# Side-chain replacements in a nanobody against a rhodanese domain-containing protein

The surface that this nanobody (VHH) covers on its target, a rhodanese domain-containing protein, combines an aromatic-rich N-terminal stretch with nearby helices and strands that carry both charged and nonpolar side chains.

Target sequence: MISSFFSKGAYNLDGYHFKNEFTKSSDAVLLDVRTKPEYAPGALPSAIYIDFLGSAFSLELAKLDKAKRYFLYCRSGKRSSSAVSEMRKLGVEAFNLVGGIGTWPK

Starting binder: QVQLVESGGGLVQAGGSLRLSCAASGSISSIADMGWYRQAPGKQRDFLAVIFSTGITNYADSVKGRFTISRDNAKNTAYLQMNSLKVEDTAVYYCAAELFENRGKAYWGQGTQVTVSS

Structure prediction before any mutation:
């Protein structure tokens, strides 16, 4: 069986695991992949922004430092899960926040 | 270029334990992530556990607290320790690996049968 994943939930981290692993690493980048209207009111601390639905998404991914570890979120976790799959095909280590921004621990 | 061979399956009574092994051979220096999946008759292959090249692990909710994945880099082997086994854990268990140069594609072993009797 060949699939675009290894990734049937493997790279989907719950909020505590996601935040803990992000916080422990000096080479980690938090990546908000929501739309501009969603991002404009505010994002998680230190997050950089690339709209998954934007026409420049693939171009912006190609600019990323492949040596870093990326921690992605969106509203529900669906867009960011797809983005993680694309990034891993490019050889970039990426993880998804299950349930989206609302599951980020306070 | 990577071959995965599972071992350690068998028949066990409910409440018992088994330890599965997945030995990797071939281009093993390029192995990034290793994981375990299972497939019961008539069902889709389900994710169980993964261990990343960084040492990060993740588990499916159905096995958290009962199953533990580990990795021995000297032996190029991943392990799945399965405790408190239930009849519903009966399945063929598959090892999977993803390579650094071929992200997004999983390489699979042949599978090993685990049967849990009541």

Numbering is sequential along each chain and follows no antibody scheme. Every statement about binding, like every structure, comes from computation rather than measurement. Each step makes one or two replacements in the parent, the best design so far.

## The aromatic patch and its rim

In step 1, the binder with A96Y is predicted to underperform the parent by a wide margin. Binder A96, at the base of CDR3, lies against target F6, and the variant has no reliable placement on the target. A tyrosine ring probably cannot fit where a methyl group sat.

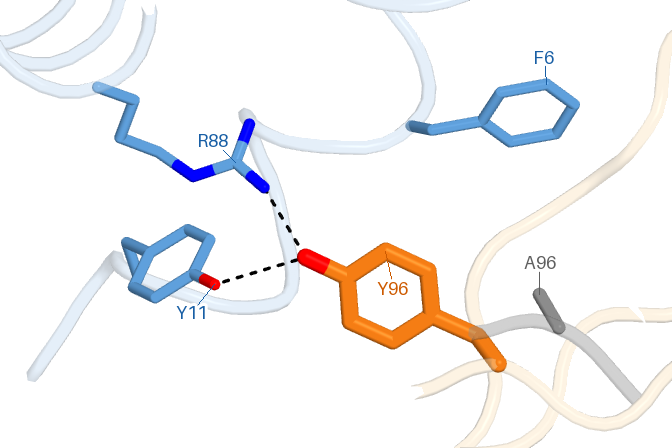
A96Y near target F6, Y11 and R88, with the old side chain gray, the new one orange and target residues blue. Here and below, any dashes link polar atoms that lie close in one sampled model; the text follows the consensus of the predictions, so the two can differ.

With F52Y and K105G in step 2, the complex is expected to form much less readily. Binder F52 in CDR2 rests on target Y11 and F95, while K105 in CDR3 has no stable partner. No dependable complex emerges. The added hydroxyl may crowd the aromatic contact, or glycine may loosen CDR3; the two cannot be separated.

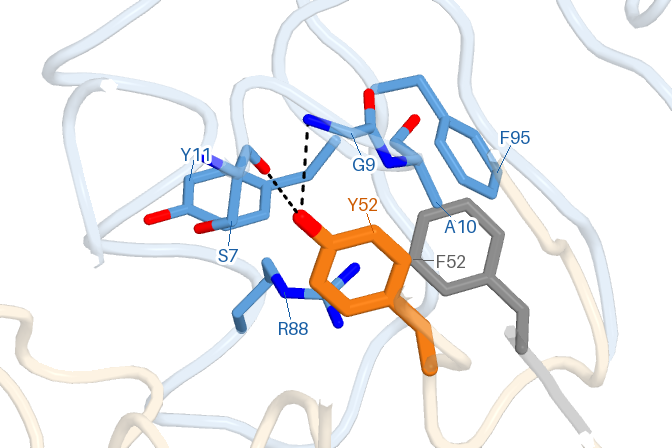
F52Y among target A10, Y11, R88 and F95.

In step 3, I56T and R103P yield a tighter predicted binder. In CDR2, I56 only leans on target E21, whereas T56 hydrogen-bonds to it and touches target H17. In CDR3, R103 contacts target G91 but sits near the like-charged R88; P103 removes that charge and lies along target G91, V92 and E93. Binder F52 also gains contact with target E21, and binder T54 a backbone hydrogen bond to target K24. Better polar pairing and less repulsion may both contribute. Both replacements are carried forward.

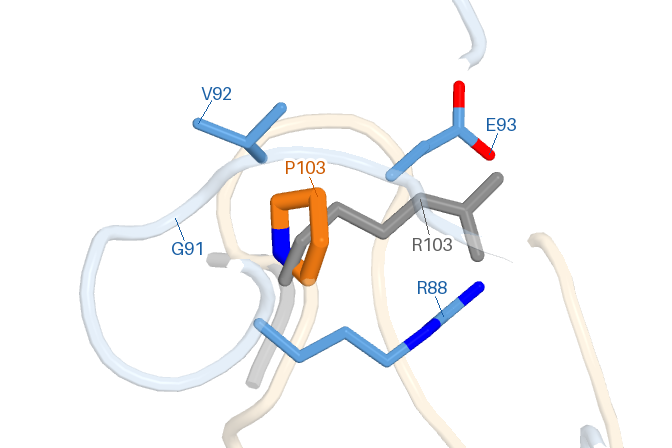
R103P beside target R88, G91, V92 and E93, with the old binder overlaid on the new pose.

## The polar contacts of CDR1 and CDR2

N58D, in step 4, is likely a major setback. Binder N58 in CDR2 hydrogen-bonds to the backbone of target A10 and N12 and touches L13; the variant cannot be placed with confidence. Aspartate has nearly the same shape but a negative charge and no side-chain donor, which suggests that the neutral amide matters.

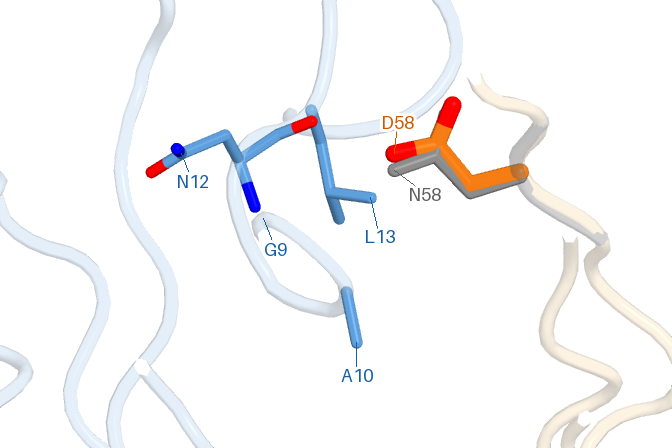
N58D overlaid on the parent's pose, with target G9, A10, N12 and L13.

The step 5 binder, with D33V and N58M, falls far short of the parent in predicted binding and finds no convincing pose. Binder D33 in CDR1 touches and hydrogen-bonds to target Y11. Valine cannot make that bond, nor can methionine reproduce the bonds from N58 to the target backbone, so either loss could be responsible.

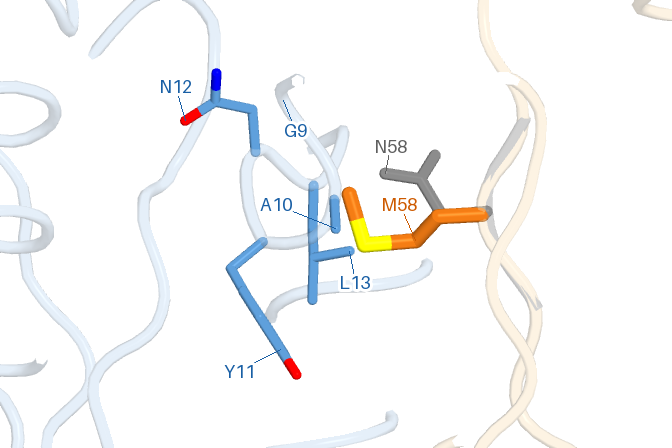
N58M overlaid on the parent's pose, along target G9 to L13.

If the binder undergoes T54S and G104D, as in step 6, its complex is predicted to form far less readily. Binder T54 in CDR2 contacts and hydrogen-bonds with target E21 and K24, while G104 in CDR3 only grazes target S3, F5 and R88. The variant's geometry is uncertain. Serine may give up useful packing, or aspartate may suit the loop poorly.

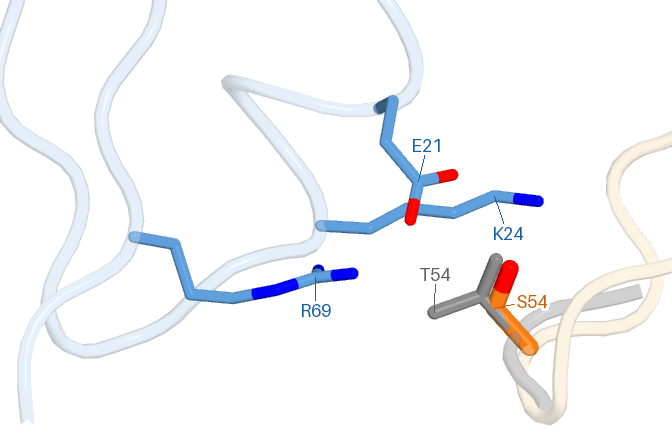
T54S overlaid on the parent's pose, near target E21, K24 and R69.

## The target's N-terminal stretch and the loops facing it

K105L, applied in step 7, yields a binder modelled as tighter than the parent. Binder K105 holds no lasting contact, whereas L105 settles against target M1. Leucine plausibly offers methionine a better nonpolar partner than a mobile, charged lysine does. This design becomes the parent.

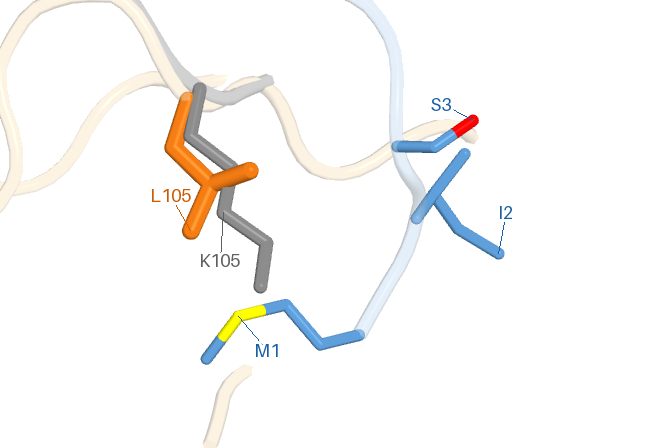
K105L beside target M1, I2 and S3.

In step 8, D33I is likely a severe setback. Binder D33 hydrogen-bonds to target Y11, and with isoleucine no trustworthy arrangement is found. This single replacement suggests that the tyrosine needs a polar partner here, which a branched hydrocarbon cannot supply.

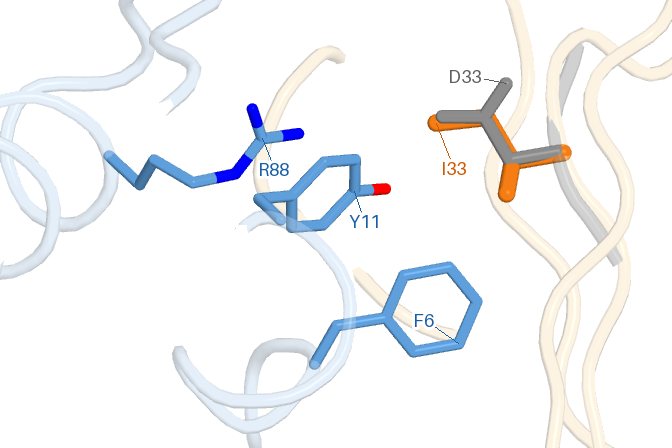
D33I overlaid on the parent's pose, with target F6, Y11 and R88.

In step 9, the binder with G104R and A106V is predicted to underperform the parent. Binder G104 skims target S4, F5 and R88; R104 reaches target G91 and forms a salt bridge with E93, but lies near the positive R88. Binder V106 extends alanine's contact with target F5 to S4 and F6, while binder P103 loses target G91. Repulsion or a shifted CDR3 may outweigh the added contacts.

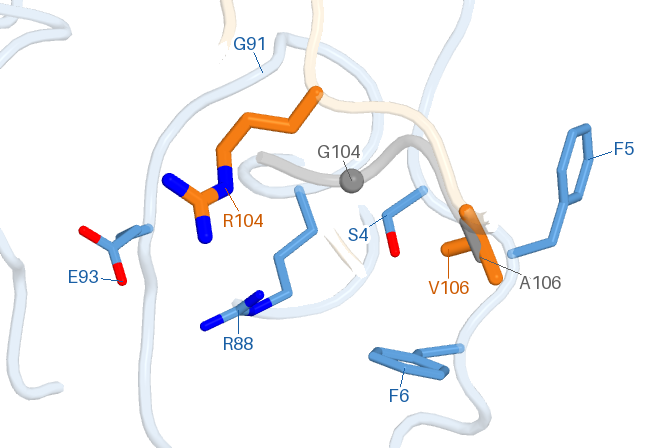
G104R and A106V with target S4, F5, F6, R88, G91 and E93.

## The CDR2 face and the CDR3 loop

With V50P and T56H in step 10, the complex is expected to form much less readily. In CDR2, V50 rests on target A10, and T56 touches target H17 and hydrogen-bonds to E21. The variant has no well-defined binding mode. Proline could distort the backbone, and histidine may be too bulky to take over threonine's role.

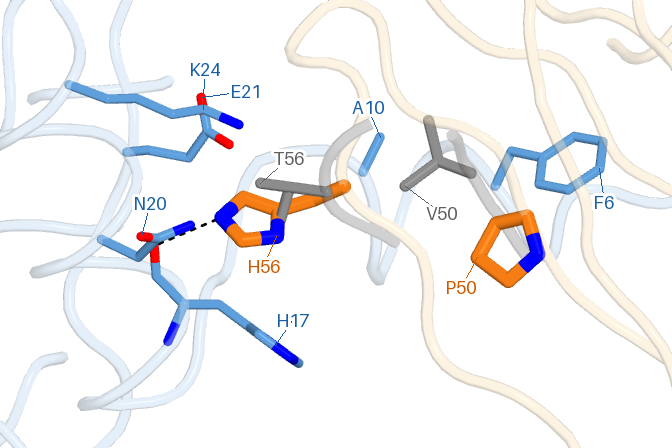
V50P and T56H near target F6, A10, H17 and E21.

V50L and P103E, in step 11, yield a far looser predicted binder with no reliable pose. Leucine may overfill the space that binder V50 occupies against target A10. Binder P103 lies on target G91 and E93, where glutamate would bring like charges together and remove proline's rigidity. Neither explanation is tested alone.

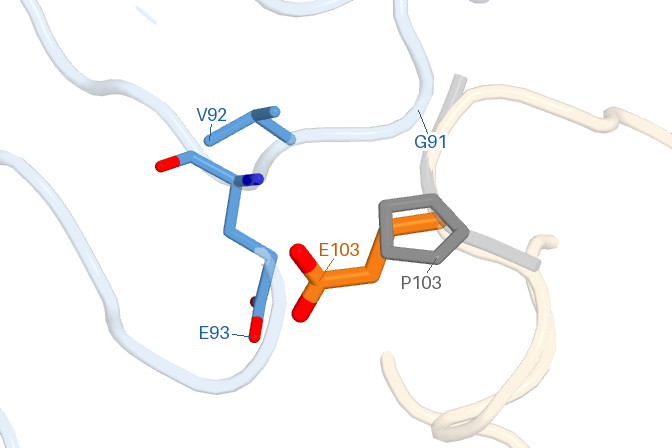
P103E overlaid on the parent's pose, beside target G91, V92 and E93.

F52M, in step 12, is likely a large setback. Binder F52 nestles among target Y11, L13, E21 and F95, and the methionine variant cannot be positioned with confidence. Hydrophobicity alone seems insufficient at a site that appears to fit a flat, rigid phenyl ring.

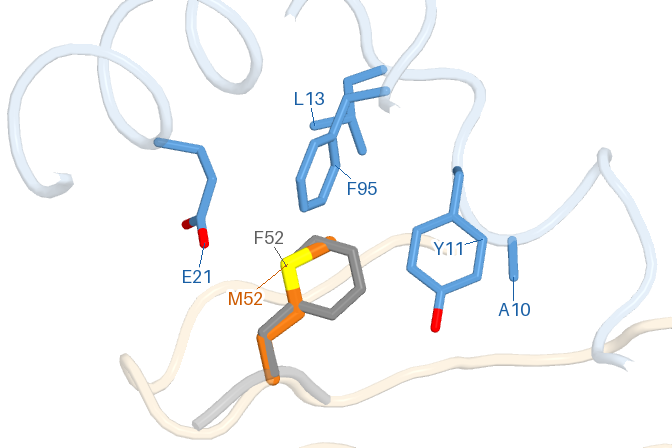
F52M overlaid on the parent's pose, among target Y11, L13, E21 and F95.

The step 13 binder, with G104A and L105K, trails the parent badly in computed binding. Where glycine only brushes the target, A104 forms a backbone-to-backbone hydrogen bond with target R88 and touches K89, and binder A106 gains target F6. K105, however, gives up leucine's contact with target M1. Undoing step 7 probably explains part of the loss, but the contacts do not account for its size.

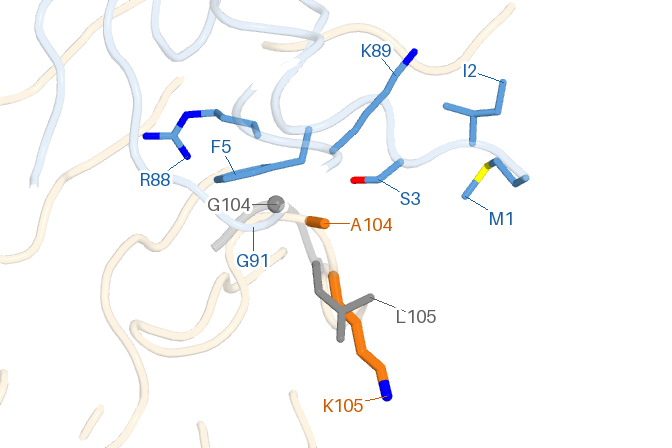
G104A and L105K with target M1, F5, R88 and K89.

If the binder undergoes N58Y, as in step 14, its complex is predicted to form far less readily. Binder N58 bonds to the backbone of target G9, A10 and N12, and no credible complex is obtained with tyrosine. As with aspartate, the likely cause is loss of a compact amide that both donates and accepts hydrogen bonds.

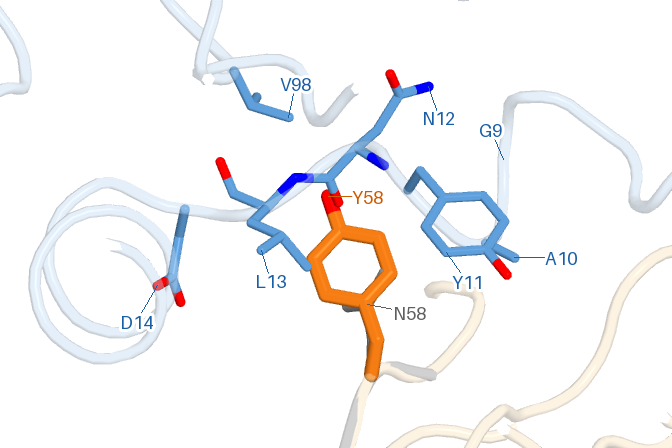
N58Y overlaid on the parent's pose, along target G9 to D14.

G104R alone, in step 15, yields a looser predicted binder. R104 trades glycine's glancing contacts for packing and a salt bridge with target E93, but binder P103 loses its own contact with that residue. The bridge apparently fails to repay the disturbance to the loop, so G104R could suffice to explain step 9.

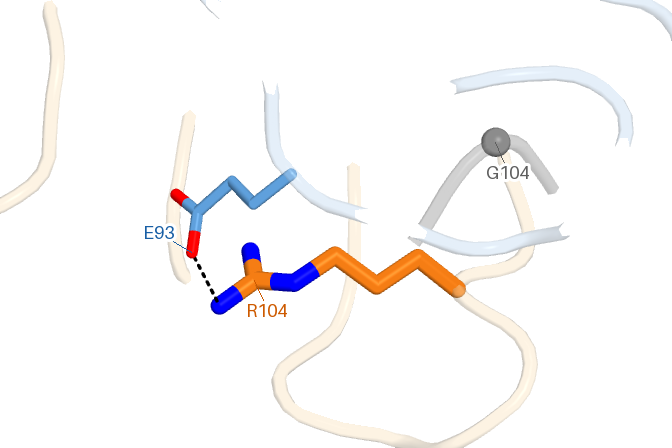
G104R and target E93, with the old binder overlaid on the new pose.

In step 16, the pair E98R and F100R is likely a large improvement. In CDR3, E98 hydrogen-bonds to target Y11 and forms a salt bridge with R88; R98 keeps the Y11 bond, loses the bridge and bonds to the backbone of target F5. Binder F100 has no consistent partner, whereas R100 forms salt bridges with target D27 and E93 and bonds to the A67 backbone, despite lying against the positive R69.

Elsewhere, binder P103 gains target V92, binder L105 gains target S4, and binder G104 pairs its backbone with that of target R88, while binder A106 stops packing against target F5. The new acidic partners are a plausible source of the gain, but neither arginine is tested alone. Both are kept.

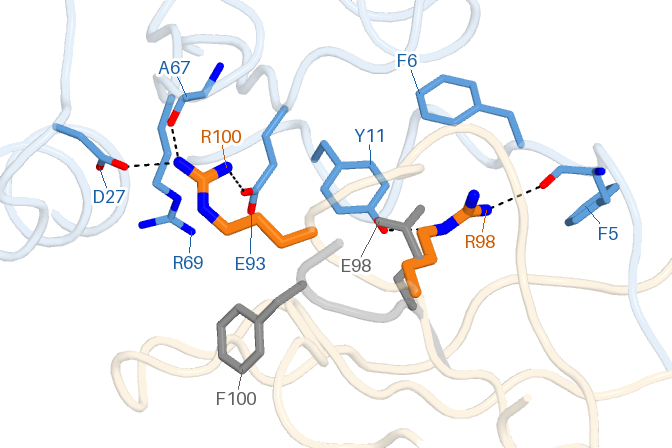
E98R and F100R with target F5, Y11, D27, A67, R69 and E93.

## The interface as a whole

The best design carries I56T, E98R, F100R, R103P and K105L. Its interface is modelled with confidence, and it is predicted to bind far better than the starting nanobody.

Final binder: QVQLVESGGGLVQAGGSLRLSCAASGSISSIADMGWYRQAPGKQRDFLAVIFSTGTTNYADSVKGRFTISRDNAKNTAYLQMNSLKVEDTAVYYCAARLRENPGLAYWGQGTQVTVSS

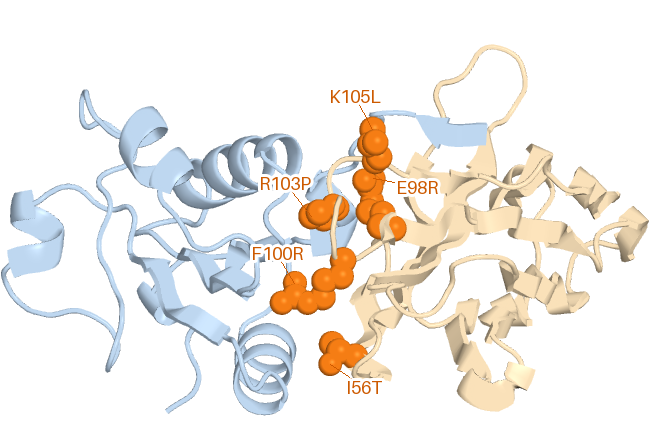
The whole final complex, with the target pale blue, the binder pale orange and side chains that differ from the start as orange spheres.

The predictions favor a closely fitted core on the binder: an amide at 58 for the target backbone around A10, a phenyl ring at 52 against target Y11 and F95, aspartate at 33 for target Y11, and a small residue at 96. Around it, they favor leucine at 105 by the target's N-terminus and glycine at 104. Threonine at 56 facing target E21, proline at 103 along target G91 to E93, and arginines at 98 and 100, the latter reaching target D27 and E93, are also favored, though only on the evidence of paired replacements.

They disfavor a bulky ring at binder position 96, nonpolar side chains at 33, and loss of the amide at 58 or the ring at 52. Every design with a side chain at 104 fares worse than its parent, even when it gains a salt bridge, so a new contact has to be weighed against those it displaces.